The starting design was a 67-residue minibinder that laid its first strand along a strand of its target, the nitrogen regulatory protein P-II from Roseovarius.

Target sequence: MQTHKAKRVEITIESVMQSRLTDALRDAGVTGYTILPVLGGSGRSGEWSRSGQVSRAGGMVQVTCIIRPDRLDALLDAAFQVVERHIGVVCVIDCDVLRAERF

Starting binder sequence: SIYRVLIVVFRNDKRYEFNFESEGNSVRPELVVDKEREILKATVTLADGKRFLLTLTPDGATEERLN

Folding the sequences together gives this model.
Amino acid sequence: MQTHKAKRVEITIESVMQSRLTDALRDAGVTGYTILPVLGGSGRSGEWSRSGQVSRAGGMVQVTCIIRPDRLDALLDAAFQVVERHIGVVCVIDCDVLRAERF
Amino acid sequence: SIYRVLIVVFRNDKRYEFNFESEGNSVRPELVVDKEREILKATVTLADGKRFLLTLTPDGATEERLN
Repeated sequence: MQTHKAKRVEITIESVMQSRLTDALRDAGVTGYTILPVLGGSGRSGEWSRSGQVSRAGGMVQVTCIIRPDRLDALLDAAFQVVERHIGVVCVIDCDVLRAERF
Repeated sequence: SIYRVLIVVFRNDKRYEFNFESEGNSVRPELVVDKEREILKATVTLADGKRFLLTLTPDGATEERLN
């Protein structure tokens, strides 16, 4: 079965930047993405969470997409410019996809 | 199957890159932010259970294996 290399990209940013991020992704040619709220949790450090629900960083969202590897640099640059002085975390993971025609 | 995982953190007009390898293809970052001290800590749990602590301060960034 033929597979093609891709990158799964998970972008976690402050929720106030959500629409600017998705606009920038669309401008960069990324049309398939999923938006998930980041709800938070608890950990060893007490009331702190992934989204910072005890702190002012509690308003985070995650945007997930799969892209061709050669689009990664452009995506990271777009996300960097959107984030400005806010906080953003991008996780990039290698993956294989089966539908070559969609790249 | 070994997957490469890249974590990029954007803060204060800077980007920091951390590279990992995992036997699975998912990653779970957990963030703690101290805006007054300008400290960001990210606990990264990879799909294979490896855990790392990423610490960003005004002086720089460090990476530490937790398990």

Every structure and binding effect described here was predicted by computation, and none was measured.

Backbone hydrogen bonds paired binder Arg4, Leu6, Val8 and Phe10 with target Asp94, Val92, Val90 and Gly88, respectively. The side chains of binder Val8 and Phe10 also reached a neighbouring target helix. The binder's third and fourth strands covered target Ile87, Val89, Cys91 and Ile93, while binder Asp13 and Arg15 formed salt bridges with target Arg85 and Asp77. This design served as the first lead.

Round 1 tried R4Q, which probably left the binder holding the target just as tightly, as modelled. In the binder's first strand, glutamine kept the backbone pairing with target Asp94 and rested against that residue in place of a further hydrogen bond. The pairing evidently did not require arginine, and the lead stayed unchanged.

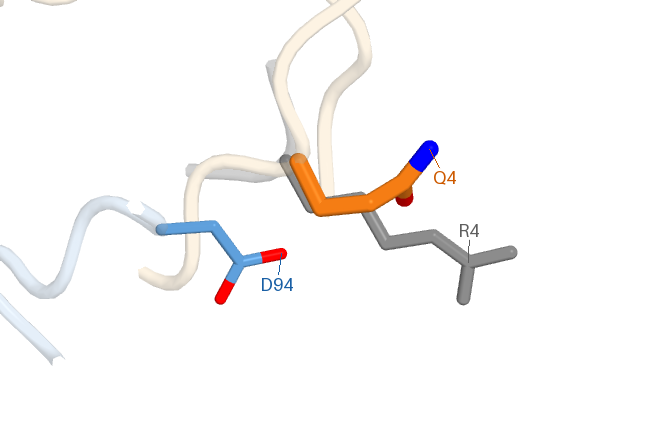
R4Q beside target Asp94, with the old side chain gray, the new one orange and the target's residues blue. Throughout, dashed lines are the polar contacts of just the one model drawn; only those that persist from model to model count as bonds in the text.

Round 2 brought V32L, predicted to make the binder stick about as before. Valine in the binder's third strand lay against target Trp48, and leucine did likewise. The extra carbon found no new partner, and the replacement was not kept.

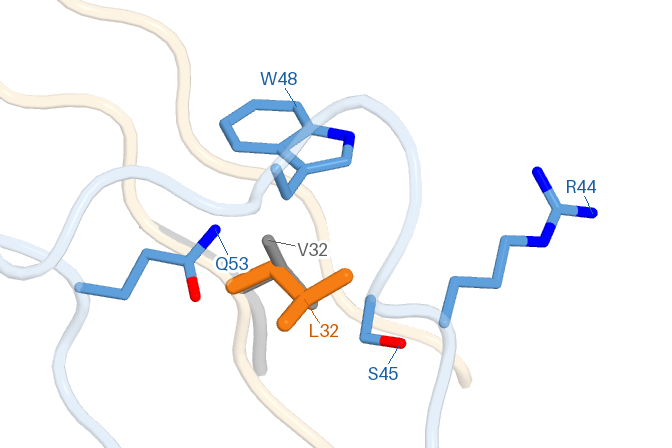
V32L with target Arg44, Ser45, Trp48 and Gln53.

In round 3, the V32A form was computed to perform on a par with the current lead. Even alanine reached target Trp48, suggesting that size mattered little here. Binder Asp13 lost its salt bridge to target Arg85 without evident cost. Valine was retained.

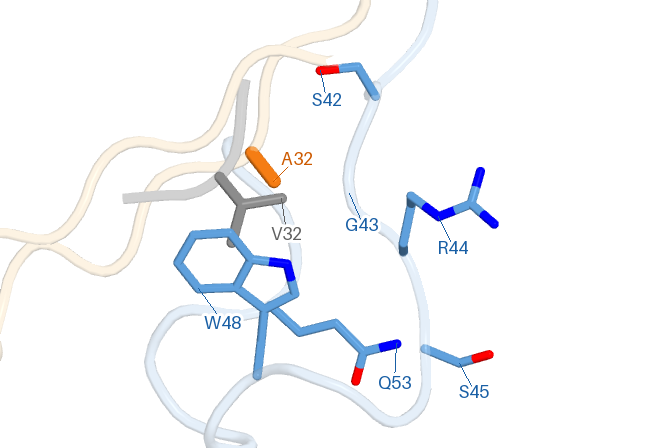
V32A with target Arg44, Ser45, Trp48 and nearby residues.

In round 4, F10W probably left the binder attached less tightly, by prediction. Binder Phe10 had nestled between Ala79, Phe80 and Val83 of the target helix and Gly88 and Val90 of the target strand. The larger indole may have fitted this hydrophobic pocket poorly, but the variant could not be placed reliably. It was dropped.

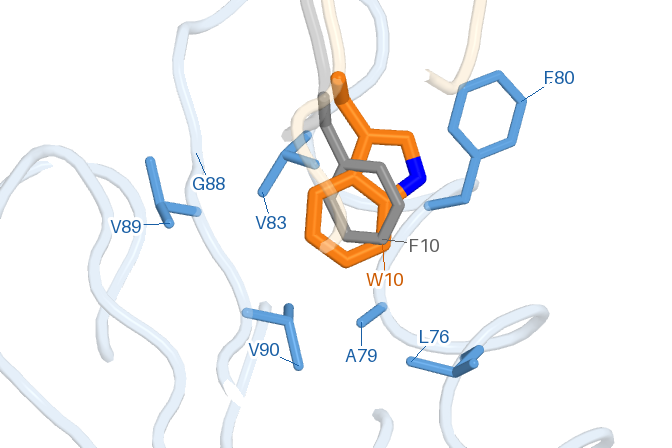
F10W among target Leu76, Ala79, Phe80, Val83 and Val90.

Round 5 tried L6M, and, put simply, the binder was expected to stick just as before. Methionine preserved both the backbone hydrogen bond and the packing that leucine had made with target Val92. Either flexible hydrophobic side chain seemed to serve, and the lead kept leucine.

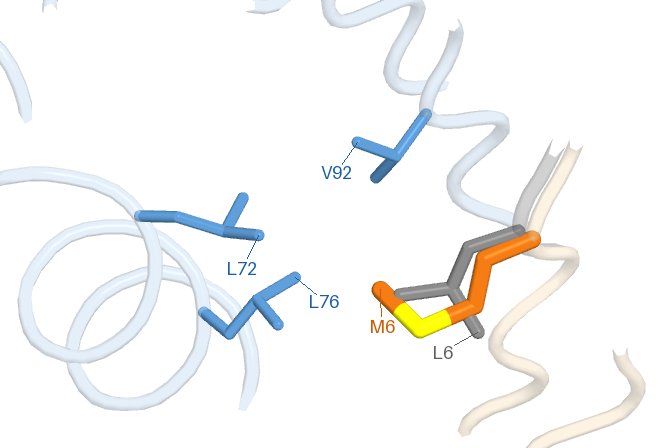
L6M near target Leu72, Leu76 and Val92.

Round 6 combined L31R and E36T, and this form was predicted to perform worse than the current lead. Binder Leu31 had covered target Val89, whereas arginine found no stable partner. Binder Ile7 and Pro29 also came away from target Cys91, and binder Val33 from target Ile87. Binder loop position 36 had no lasting contact in either form. A charge on this hydrophobic patch was a plausible cause, though neither replacement was tested alone. Both were discarded.

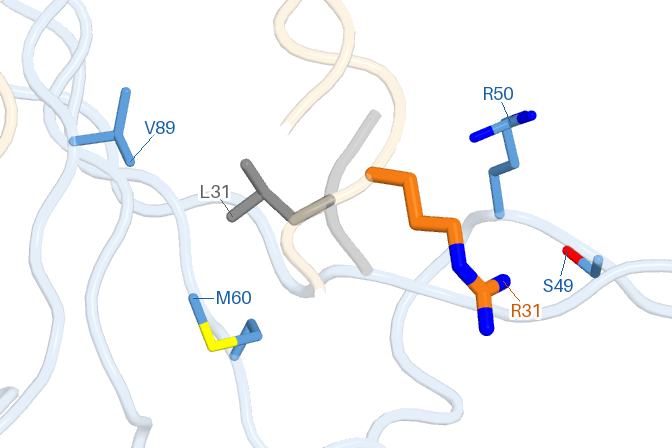
L31R with target Ser49, Arg50, Met60 and Val89.

In round 7, F10A probably loosened binding, according to the calculation. No dependable arrangement of the complex emerged. A methyl group would presumably have left most of the pocket between target Phe80 and Val90 empty, and phenylalanine stayed.

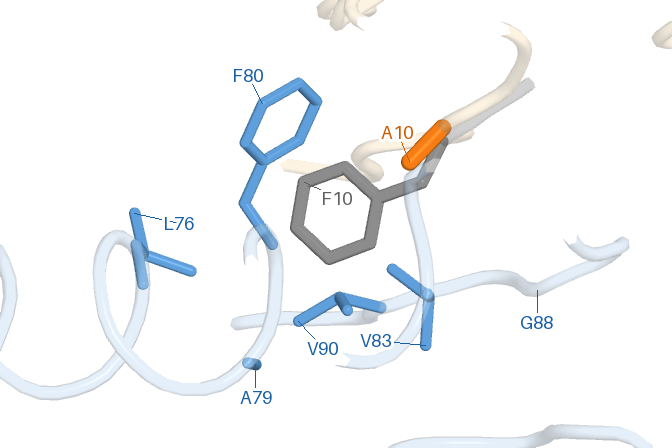
F10A among target Ala79, Phe80, Val83, Gly88 and Val90.

Round 8 tried R4Y, which was predicted to make the binder stick less tightly and was set aside. Arginine had hydrogen-bonded to target Asp94, but the tyrosine variant's placement was uncertain. Since glutamine had been tolerated, the bulky ring seemed a likelier cause than the lost charge.

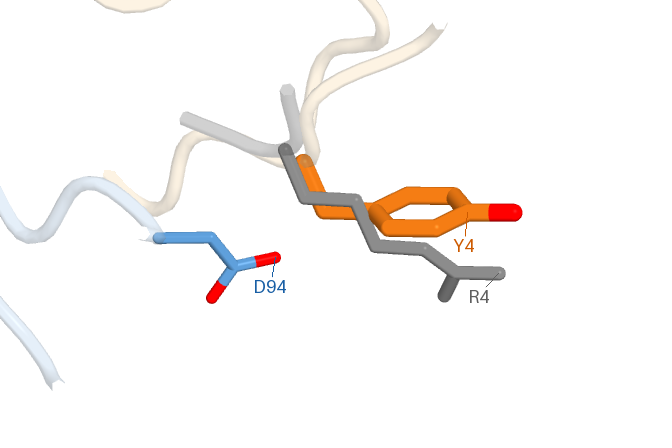
R4Y beside target Asp94.

In round 9, the V33H form performed better against the target than the current lead, as computed. Histidine in the binder's third strand lay on target Ile87, as valine had, while the salt bridge from binder Asp13 to target Arg85 disappeared. The flat ring may have covered the isoleucine better, but the contacts did not clearly explain the gain. V33H was carried forward.

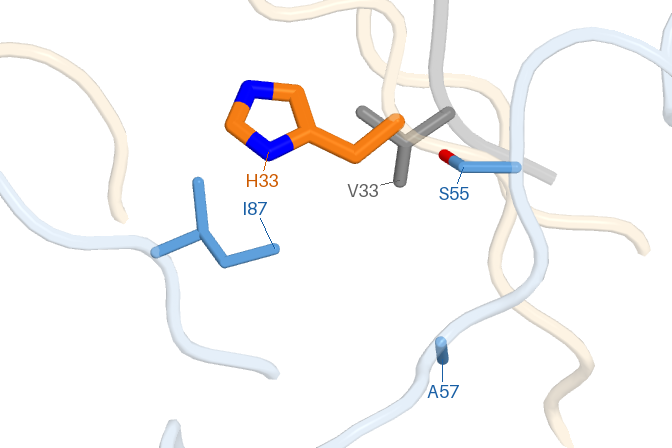
V33H with target Ser55, Ala57 and Ile87.

In round 10, D13G probably left the binder holding on far less tightly, in the prediction. In the current lead, binder Asp13 made a backbone hydrogen bond from its loop to target Glu84, while the glycine variant gave no trustworthy structure of the complex. Glycine can form the same bond, so added loop flexibility in this particular sequence was one possible explanation. The lead was unchanged.

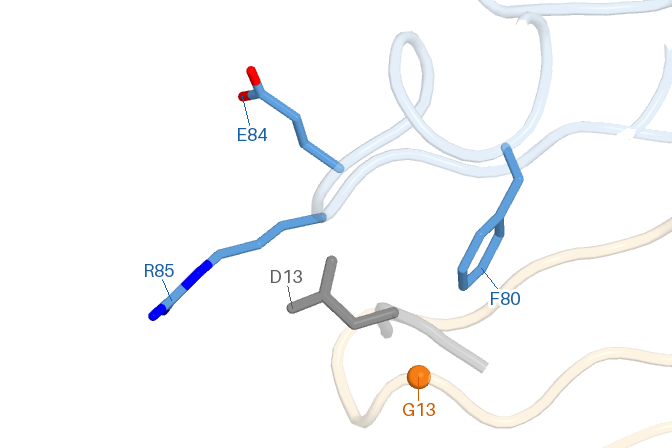
D13G laid onto the earlier design's pose, with target Phe80, Glu84 and Arg85.

Round 11 paired D34H with T43S, and together they were predicted to make the binder stick far less tightly. Neither Asp34 in the binder's third strand nor Thr43 in its fourth had touched the target consistently, and the variant could not be positioned with confidence. The contacts offered no explanation, and neither replacement was kept.

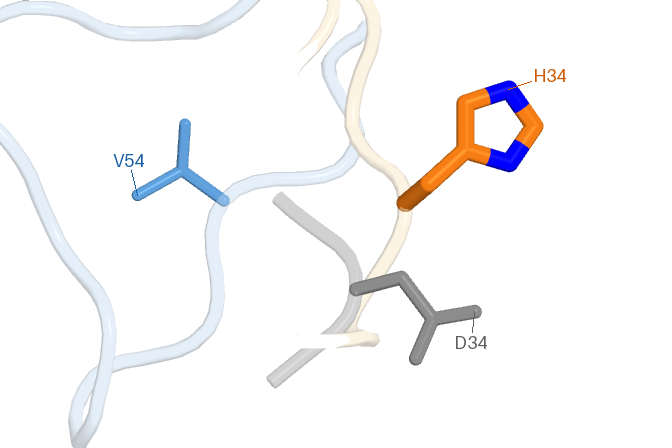
D34H near target Val54.

In round 12, the R11Y form was computed to perform far better than the current lead. Arg11 in the binder's first strand had only grazed target His86, whereas tyrosine settled against target Ile87. The aromatic ring probably helped bury a hydrophobic side chain that binder His33 already touched. The new lead carried V33H and R11Y.

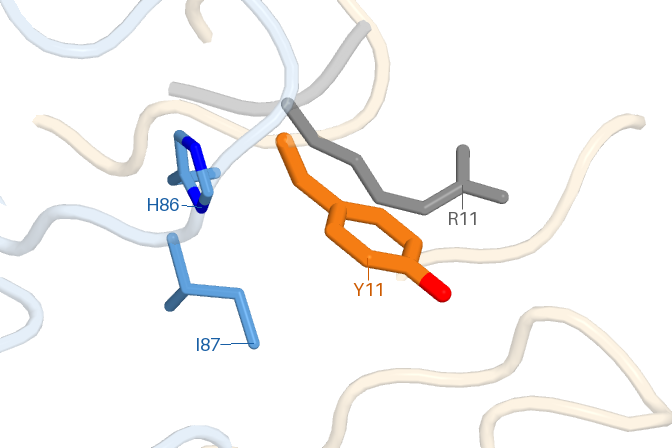
R11Y with target His86 and Ile87.

Round 13 joined L6I with F10W, which probably left binding far weaker, as modelled. Isoleucine kept the backbone bond to target Val92 but no longer packed against it. Tryptophan reached the same pocket residues as phenylalanine, yet binder Val8 left target Leu76, binder Arg15 left target Phe80, and binder Arg4 lost the salt bridge it now made with target Asp94. A larger ring may have pushed the surfaces apart, consistent with round 4, although L6I could have contributed. The pair was rejected.

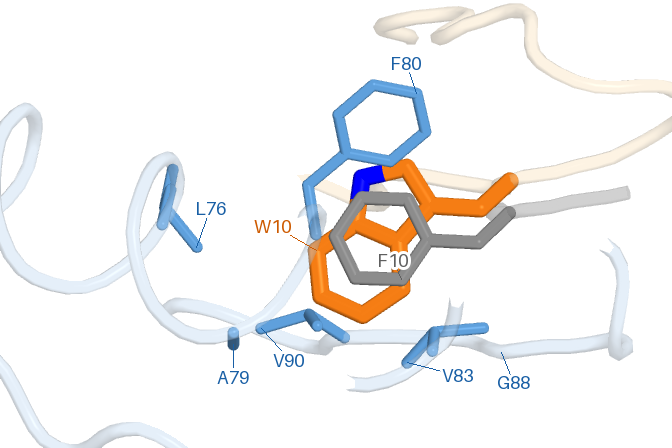
F10W with target Leu76, Ala79, Phe80, Val83, Gly88 and Val90.

Round 14 tried V32T, and the binder was expected to stick much as before. Threonine gave up the packing on target Trp48 and merely brushed target Gly43, Arg44 and Ser45. The tryptophan contact therefore seemed to contribute little. The lead kept valine.

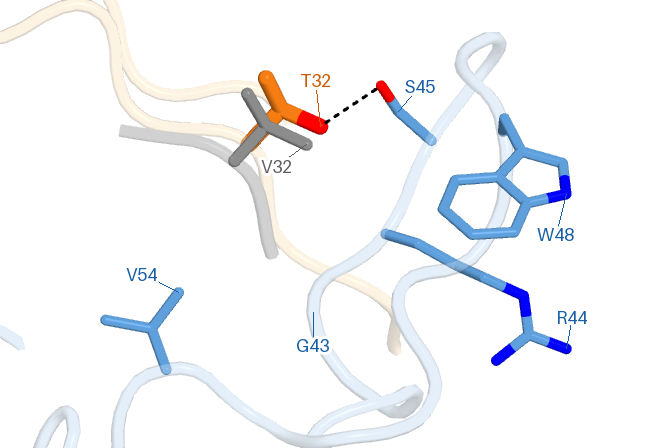
V32T with target Gly43, Arg44, Ser45, Trp48 and Val54.

In round 15, the F10Q form was predicted to perform far worse than the current lead. Glutamine still touched target Phe80 and hydrogen-bonded to the backbone of target Glu84, but lost the rest of the pocket and the pairing with target Gly88. Binder Val8 gained contact with target Phe80, while binder Tyr11 came off target Ile87. A polar bond apparently could not replace a buried ring, and the variant was dropped.

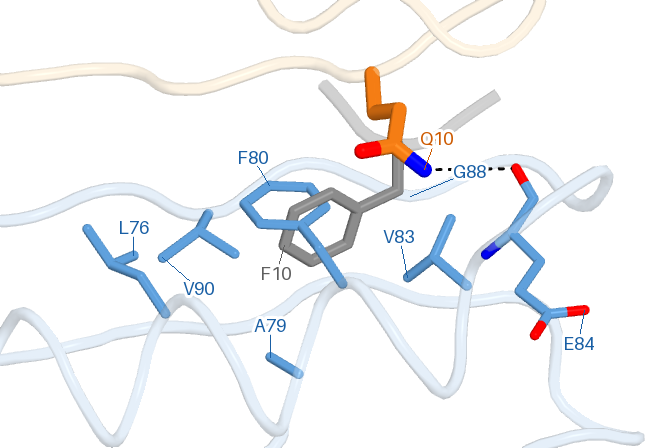
F10Q among target Phe80, Val83, Glu84, Gly88 and Val90.

In round 16, R4H probably left the computed binding just as tight. In the current lead, binder Arg4 formed a salt bridge with target Asp94 but also sat near the positive charge of target Lys7. Histidine kept only the backbone pairing, so the lost attraction and the relieved repulsion may have cancelled. Arginine stayed.

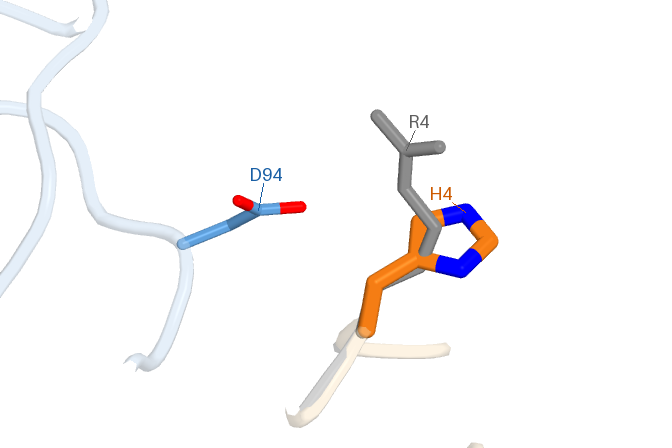
R4H beside target Asp94.

Round 17 combined I7V and D13G, which, put simply, were predicted to make the binder stick more tightly. Valine in the binder's first strand rested on target Cys91, as isoleucine had. Binder position 13 only skimmed target Phe80, Glu84 and Arg85, both before and after. These contacts did not explain the gain, and neither replacement could be credited alone. Unlike in round 10, binder Tyr11 was present and Asp13 had no backbone bond to target Glu84, which may have made glycine easier to accept. Both replacements were kept.

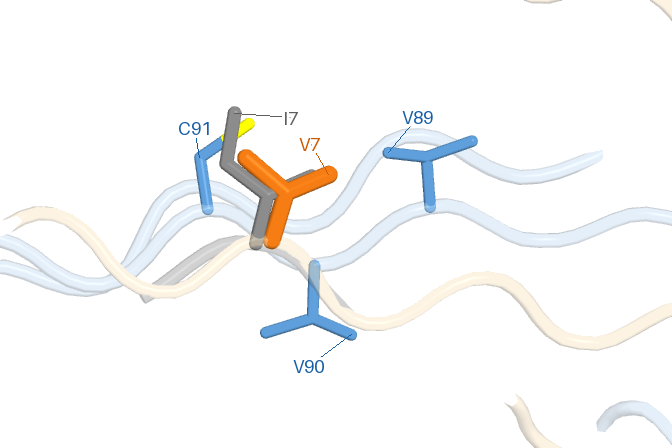
I7V with target Val89, Val90 and Cys91.

The best design overall carried I7V, R11Y, D13G and V33H. Its predicted binding ranked far above that of the start, and its interface was modelled with confidence.

Final binder sequence: SIYRVLVVVFYNGKRYEFNFESEGNSVRPELVHDKEREILKATVTLADGKRFLLTLTPDGATEERLN

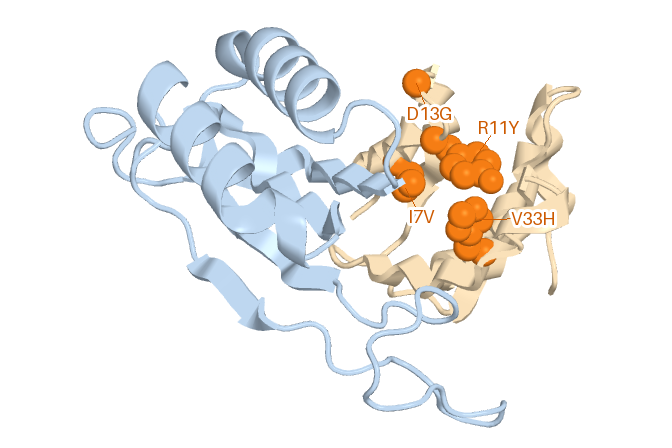
The whole final complex, with the target pale blue, the binder pale orange and the side chains that differ from the start as orange spheres.

For this target, the predictions favored a binder strand paired through positions 4, 6, 8 and 10 with target Asp94, Val92, Val90 and Gly88. Binder position 10 called for phenylalanine in the pocket between the target's helix and strand, where alanine, glutamine and tryptophan all fared worse. Leucine or methionine suited binder position 6, and position 4 accepted arginine, glutamine or histidine but did worse with tyrosine.

The predictions also favored covering the target's hydrophobic row of Ile87, Val89, Cys91 and Ile93. Binder Tyr11 and His33, alongside Leu40, were the preferred partners for target Ile87. Binder valines at 5, 7, 9 and 27, with Pro29 and Leu31, covered the rest, while binder Arg15 bridged to target Asp77. Binder position 32 tolerated every side chain tried, and the effect of glycine at 13 depended on the accompanying sequence. The combinations to avoid were L6I with F10W, L31R with E36T, and D34H with T43S, even though that last pair altered no residue in steady contact with the target.